A proline, set where a short loop turns into a helix, marked the site on the target, a DUF2059 domain-containing protein from Vibrio. The binder was a helical minibinder of 72 residues. All effects on binding described here, like the structures behind them, came from computational prediction and were not measured in a laboratory.

Target sequence: MKRLKIASMAVALSVASMAHAELMTQDQLNSLFQDASTSPAALVEKFSQYPAADNLVPFLKETAKQRNEILPQVITHAFIKYPEHIDLIVQTARELGLSNQDITIAAIEAGIDPTIIAEATAAGIEAVAETPVPNAPTKKDPISAN

Starting binder: QDEFEEILDALEEILRELGPEDDKAAWRAYYYARYYLDNGGDSPRGRRYIAHLISILIILIDRAIERRRRRQ

A model of the two together, with the target as the first chain:
Amino acid sequence: MKRLKIASMAVALSVASMAHAELMTQDQLNSLFQDASTSPAALVEKFSQYPAADNLVPFLKETAKQRNEILPQVITHAFIKYPEHIDLIVQTARELGLSNQDITIAAIEAGIDPTIIAEATAAGIEAVAETPVPNAPTKKDPISAN
Amino acid sequence: QDEFEEILDALEEILRELGPEDDKAAWRAYYYARYYLDNGGDSPRGRRYIAHLISILIILIDRAIERRRRRQ
Repeated sequence: MKRLKIASMAVALSVASMAHAELMTQDQLNSLFQDASTSPAALVEKFSQYPAADNLVPFLKETAKQRNEILPQVITHAFIKYPEHIDLIVQTARELGLSNQDITIAAIEAGIDPTIIAEATAAGIEAVAETPVPNAPTKKDPISAN
Repeated sequence: QDEFEEILDALEEILRELGPEDDKAAWRAYYYARYYLDNGGDSPRGRRYIAHLISILIILIDRAIERRRRRQ
């Protein structure tokens, strides 16, 4: 009578294994870039079928390699899709050669409060920790929450 | 009047002349700069950050004007 417990454990182990083992192959990365007319938004949406925690950095690096001209726009859409990975996206964008200004612009275009990324982009701008920037009384979007 | 407030007032007038499809990010930068002016604009760190946002706002306005010109 332990068949149900064993099946539950097997399902849980399978899910954990899939999460650890889902790094994209180079062929899978290349397939995202086969159509050079794919918009930055559509490219991120196609990428979203893969686990972001393991693949977001390889994806952004491949974007820089194959379609560097759209990298700022891909960063904007990565911010929109993966707000839980903002620090990783900022760090990767800097490593790929985007200026702190370009990254801050991409964040503003994504609707992210730019103070959230200020520490990660602050090569010449200190974090706003001394300024008591409230947890945005306007829900992190001062444009009337439109 | 605070110098940043004068600058932001002038940039707001320019934003009002742009089409809504070209100026959404610029309006966000404007409202962030205005917000931080009202909520920390007295400290040296706050003022450096506001200046940074104003520089970004100017870039975004310039891009919006260029996009509008290219559609003609």

The proline, Pro114, lay against Tyr32 on the binder's second helix and Tyr49 and Leu53 on its third. The same binder helices also met the preceding target helix, at Gln101, Thr104, Ile105, Ile108 and Glu109. Each variant was made from, and compared with, the best design up to that point, termed the baseline.

Leucine in place of Arg28, on the binder's second helix, weakened the predicted interaction with the target. The arginine had hydrogen-bonded to the backbone of target Ile108 and Glu109 while resting against Ile108 and Gly111. The variant could not be placed reliably, but a plausible cause was that a leucine side chain offers no hydrogen bonds to the carbonyls exposed at the end of a helix.

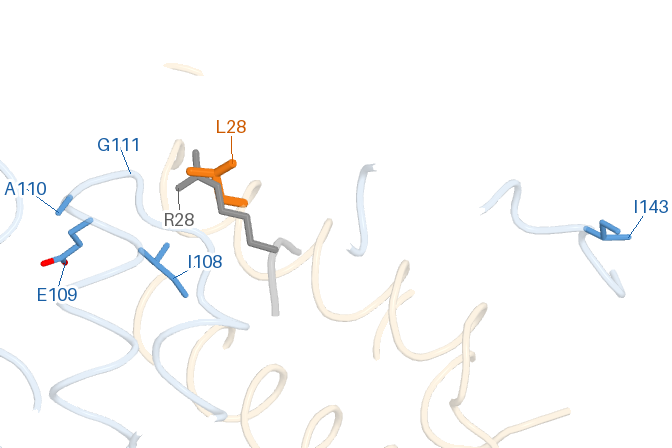
Leucine (orange) in place of binder Arg28 (gray), with target residues in blue, including Ile108, Glu109 and Gly111. Only one of the repeated predictions is pictured each time, with dashes for its possible hydrogen bonds; the text follows the consensus of the predictions, so the two can differ.

With asparagine in place of Leu60, on the third helix, the binder's computed affinity fell sharply. The leucine had only grazed target Ile105 and Glu109, and the variant had no dependable bound structure, so the contacts did not explain so large a loss. Asparagine is polar and a poor helix former, and may have disturbed the binder itself.

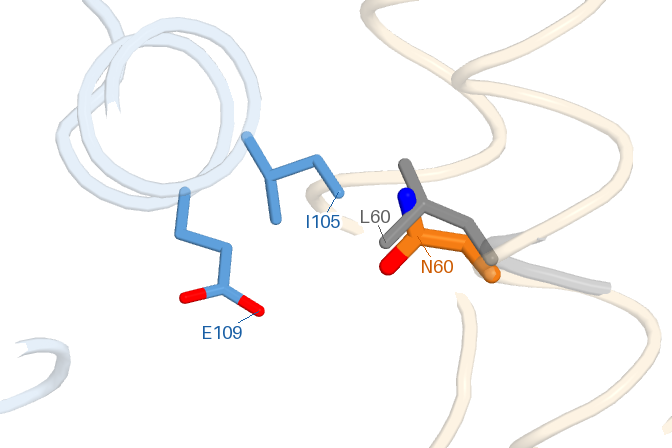
Asparagine in place of Leu60, overlaid on the earlier pose beside target Ile105 and Glu109.

Following the introduction of methionine in place of Ala25, on the binder's second helix, the modelled complex was far less stable. The alanine had sat against target Glu109, whereas the position of the methionine variant was uncertain. A long side chain probably did not fit where a methyl group had.

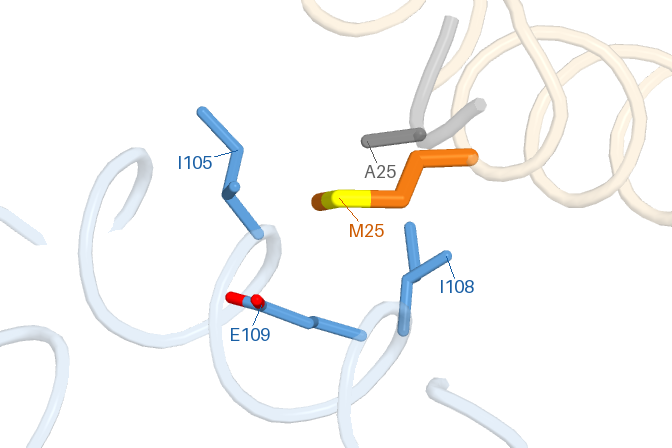
Methionine in place of Ala25, with target Ile105, Ile108 and Glu109.

Binding was examined for arginine in place of Tyr35, also on the binder's second helix, and the result was a predicted gain over the baseline. The tyrosine had leaned on target Pro137; the arginine instead formed a salt bridge with target Asp113. The binder shifted, losing the hydrogen bonds from its Tyr32 to the Asp113 backbone and from its Tyr36 to target Asp113 and Thr115. Pairing opposite charges appeared to outweigh those losses, and this variant became the baseline.

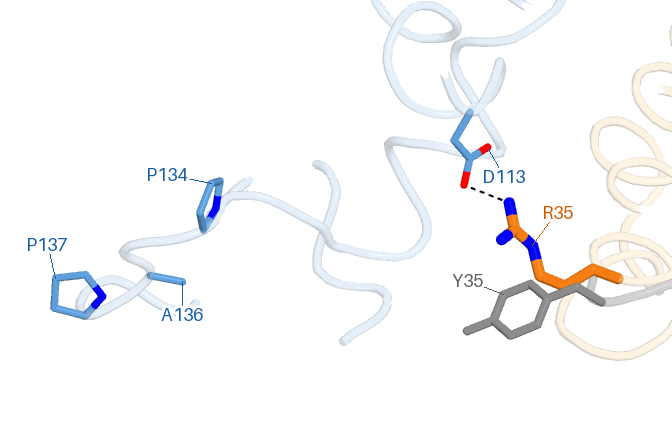
Arginine in place of Tyr35, with target Asp113, Pro134, Ala136 and Pro137.

Put simply, glycine in place of Ala25 was predicted to make the binder hold the target less tightly. Contact with target Glu109 gave way to a faint touch on Ile108, although the binder moved enough to bring its Tyr36 against target Thr115. Glycine removes the methyl group and makes a helix more flexible, either of which could have accounted for the loss.

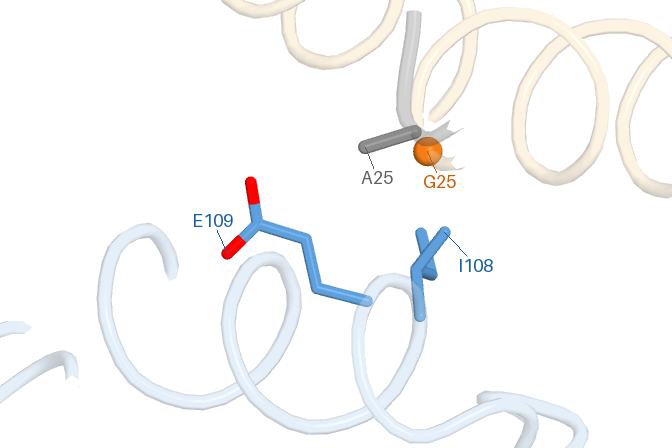
Glycine in place of Ala25, with target Ile108 and Glu109.

The main finding for proline in place of binder Leu60 was a greatly weakened interaction in the prediction. No trustworthy arrangement emerged to compare with leucine's marginal contacts at target Ile105 and Glu109. Proline lacks the backbone amide hydrogen that a helix needs, so distortion of the third helix was a likely cause.

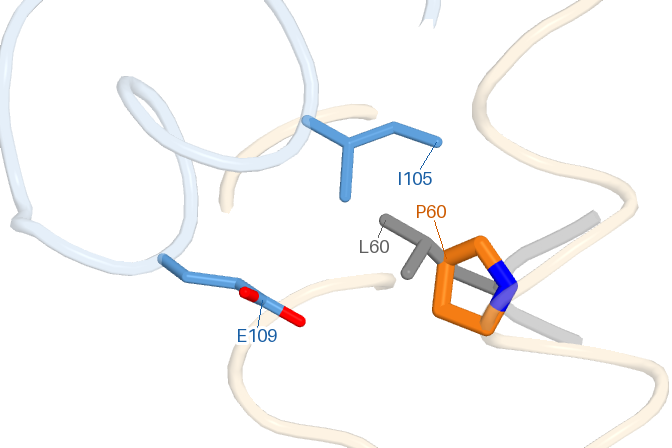
Proline in place of Leu60, overlaid on the earlier pose beside target Ile105 and Glu109.

With glutamate in place of Leu60, the binder's expected affinity dropped steeply, and its placement was again unresolved. A negative charge would be poorly suited to leucine's neighbours on the target, the nonpolar Ile105 and acidic Glu109. Since uncharged asparagine and proline had also fared badly, the broader inference was that the position needed a hydrophobic residue compatible with a helix.

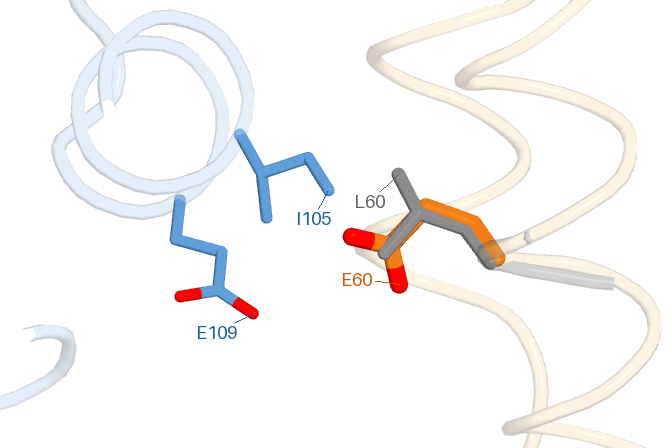
Glutamate in place of Leu60, overlaid on the earlier pose beside target Ile105 and Glu109.

After leucine was put in place of Tyr32, on the binder's second helix, the computed complex was less stable. In the baseline, the ring spread across target Ile108, Ile112, Asp113 and Pro114. Leucine reached only Pro114, and as the binder moved, its Leu53 lost contact with that proline. The smaller side chain seemed unable to cover the loop as a flat ring did.

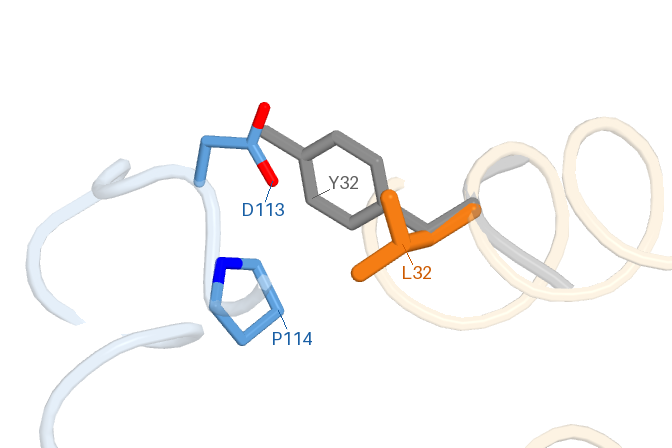
Leucine in place of Tyr32 near target Asp113 and Pro114, with the earlier binder overlaid on the new pose.

For isoleucine in place of binder Tyr32, the predicted result was a loss of binding relative to the baseline. Of the tyrosine's partners, isoleucine too kept only target Pro114. The binder shifted, its His52 meeting target Ile125 and its Leu53 leaving Pro114. Both aliphatic replacements thus suggested that hydrophobicity alone was insufficient here.

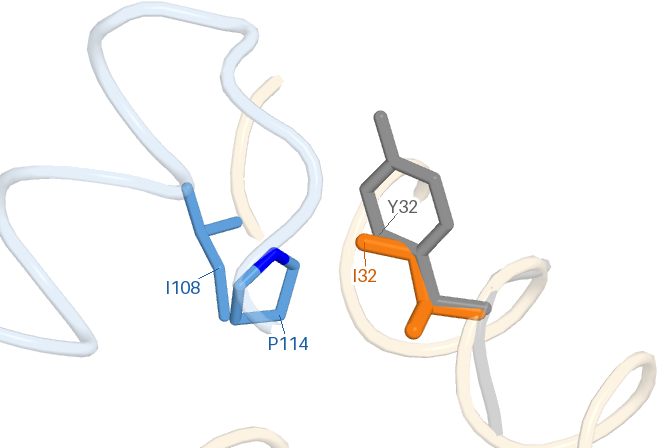
Isoleucine in place of Tyr32 near target Ile108 and Pro114, with the earlier binder overlaid on the new pose.

In short, methionine in place of Ile59, on the third helix, loosened the binder's modelled grip. Isoleucine had rested against target Gln101, whereas methionine, in a shifted complex, merely brushed Gln101 and Ile105. The stiffer, branched side chain may have offered a steadier packing surface.

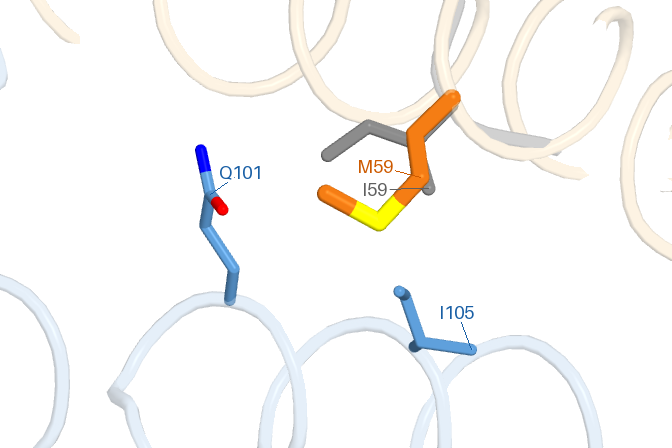
Methionine in place of Ile59 near target Gln101 and Ile105, with the earlier binder overlaid on the new pose.

Tyrosine in place of Arg45, on the binder's third helix, left the predicted interaction about as it was. The arginine had formed a salt bridge with target Glu130 in the starting design, but in the baseline it only skimmed Ile125 and Glu126. Tyrosine settled against target Ala122 as the binder moved. That contact brought no evident advantage, and Arg45 was retained.

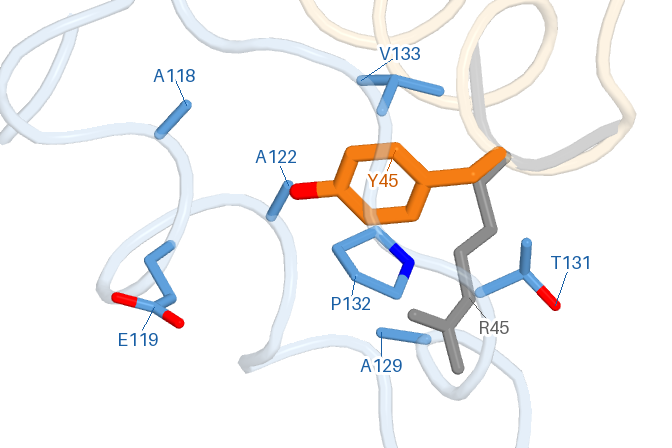
Tyrosine in place of Arg45 near target residues including Ala118, Glu119 and Ala122, with the earlier binder overlaid on the new pose.

With phenylalanine in place of Tyr32, the binder's computed affinity hardly moved. Despite a shift that brought binder Tyr36 onto target Thr115, the new ring still covered target Ile108, Ile112, Asp113 and Pro114. Set beside the leucine and isoleucine results, this implied that the aromatic ring mattered and the hydroxyl was dispensable. The baseline kept its tyrosine.

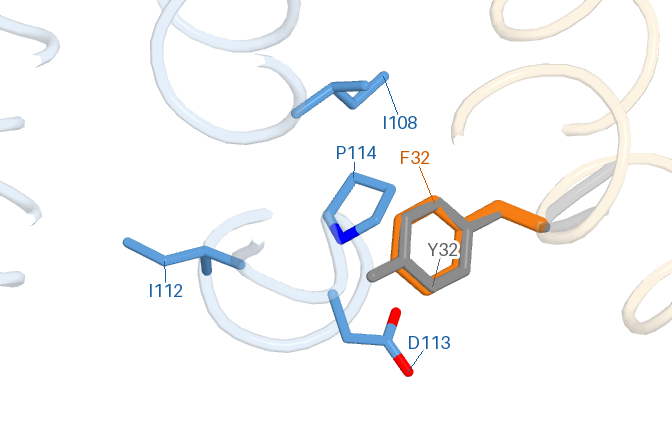
Phenylalanine in place of Tyr32 near target Ile108, Ile112, Asp113 and Pro114, with the earlier binder overlaid on the new pose.

Following a double replacement in the binder, tyrosine in place of Arg28 and phenylalanine in place of Tyr32, the complex was predicted to be less stable. In the altered pose, Tyr28 still lay against target Ile108 and Gly111 but lacked arginine's hydrogen bonds to the backbone, and Phe32 kept its other partners while losing Ile108. Because phenylalanine alone had been neutral, the change at position 28 was the likelier cause, consistent with the earlier leucine result there.

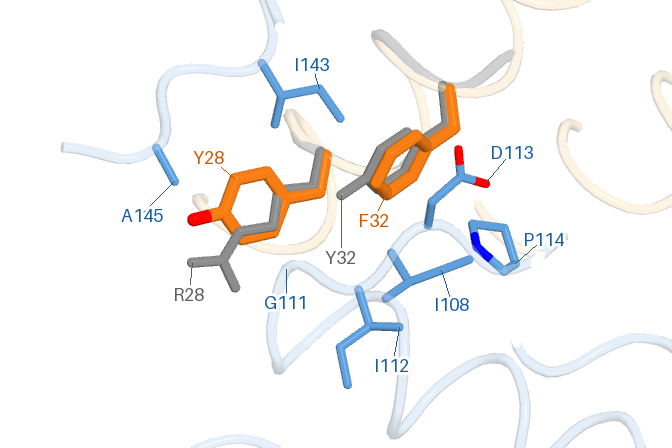
Tyrosine in place of Arg28 and phenylalanine in place of Tyr32 near target residues including Ile108 and Gly111 to Pro114, with the earlier binder overlaid on the new pose.

When threonine in place of Ala29, on the binder's second helix, was examined, modelled binding fell below the baseline. Both side chains contacted target Ile108, but the binder shifted so that its Leu60 engaged target Ile105 and its Arg28 left Gly111. This exchange did not clearly explain the loss; threonine's extra bulk or lower helix propensity may have contributed.

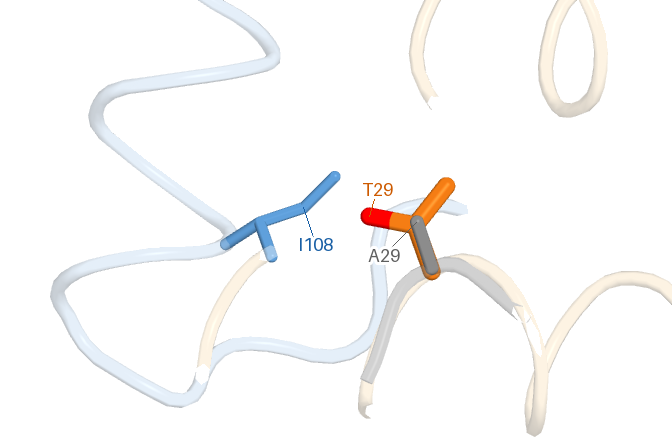
Threonine in place of Ala29 near target Ile108, with the earlier binder overlaid on the new pose.

Put plainly, leucine in place of Ile56, on the third helix, was expected to make the binder attach far less tightly. Isoleucine had fitted against target Thr104 and Ile105, and no reliable complex was obtained for the variant. As the two side chains are isomers, the result pointed to a requirement for shape beyond size or hydrophobicity.

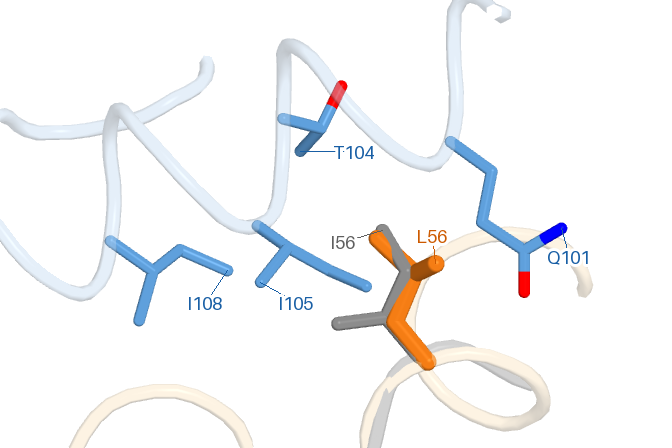
Leucine in place of Ile56, overlaid on the earlier pose beside target Gln101, Thr104, Ile105 and Ile108.

The main finding for phenylalanine in place of His52, on the binder's third helix, was a much stronger predicted interaction. Histidine had contacted target Gln101 and Ala123; with the binder repositioned, phenylalanine lay against Asn100, Gln101 and Thr104. Although those residues are polar, their carbon atoms offer a packing surface, which the larger, nonpolar ring probably covered better. This variant, which also carried Arg35, became the baseline.

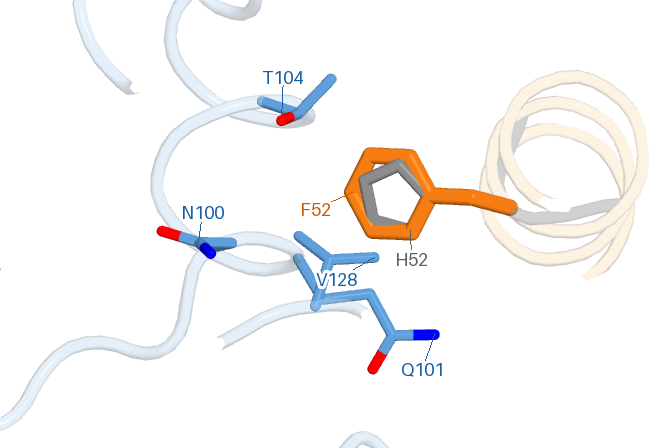
Phenylalanine in place of His52 near target Asn100, Gln101, Thr104 and Val128, with the earlier binder overlaid on the new pose.

With aspartate in place of Tyr36 and histidine in place of Gly40, both on the second helix, the binder's computed affinity rose. Neither original residue had a persistent target contact in the baseline; afterwards, Asp36 only grazed target Thr115 and His40 still had none. The pose changed, with binder Tyr49 gaining target Ile125 and binder Tyr32 losing Ile108. These contacts did not readily explain the gain, and neither replacement could be credited alone. Both were carried forward.

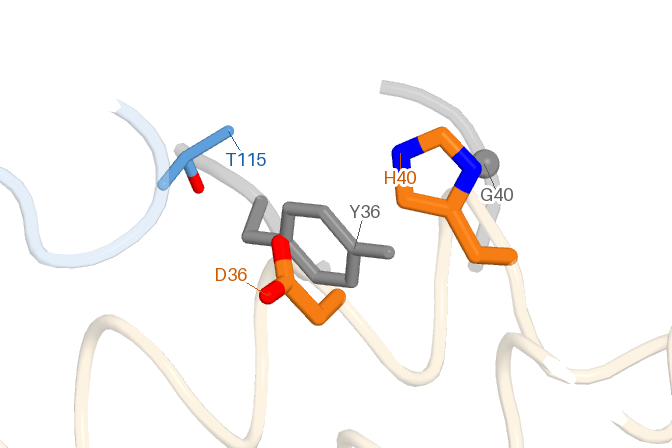
Aspartate in place of Tyr36 and histidine in place of Gly40, with target Thr115.

The best design overall therefore differed from the start by Arg35, Asp36, His40 and Phe52. It was predicted to bind far better than the starting binder, and its interface was modelled with confidence.

Final binder: QDEFEEILDALEEILRELGPEDDKAAWRAYYYARRDLDNHGDSPRGRRYIAFLISILIILIDRAIERRRRRQ

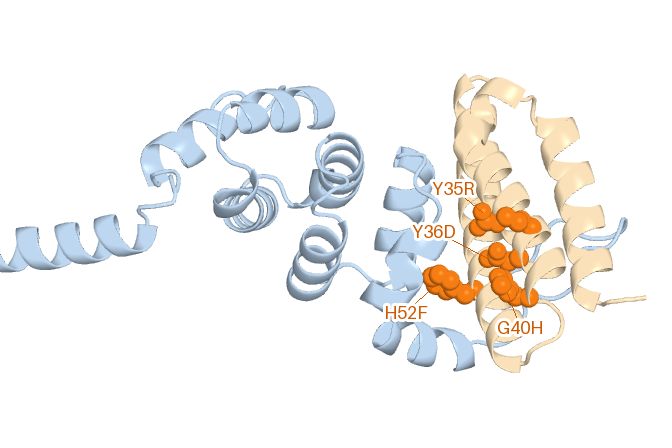
The whole final complex, with the target pale blue, the binder pale orange and the side chains that differ from the start as orange spheres.

Taken together, the predictions favored a binder that engaged both the target loop leading into Pro114 and the helix before it. On the binder's second helix, this meant arginine at 28 to hydrogen-bond to the backbone of target Ile108 and Glu109, an aromatic ring at 32 over Asp113 and Pro114, and arginine at 35 to pair with Asp113. Alanine was preferred at 25 and 29, while Asp36 and His40 were supported only as a pair.

On the third helix, the predictions favored nonpolar side chains of particular shape. Phenylalanine at 52 lay against target Asn100, Gln101 and Thr104, and in the final design also Ile125 and Val128. Isoleucines at 56 and 59 and leucine at 60 gathered around target Ile105. Binder Tyr49 and Leu53 met target Pro114, and Ala10 on the first helix met Pro137, though none of these was varied. The changes to avoid, by these predictions, were giving up the hydrogen bonds at 28, aliphatic residues at 32, added bulk at 25 or 29, glycine at 25, polar residues or proline at 60, and even seemingly conservative replacements of the isoleucines at 56 and 59.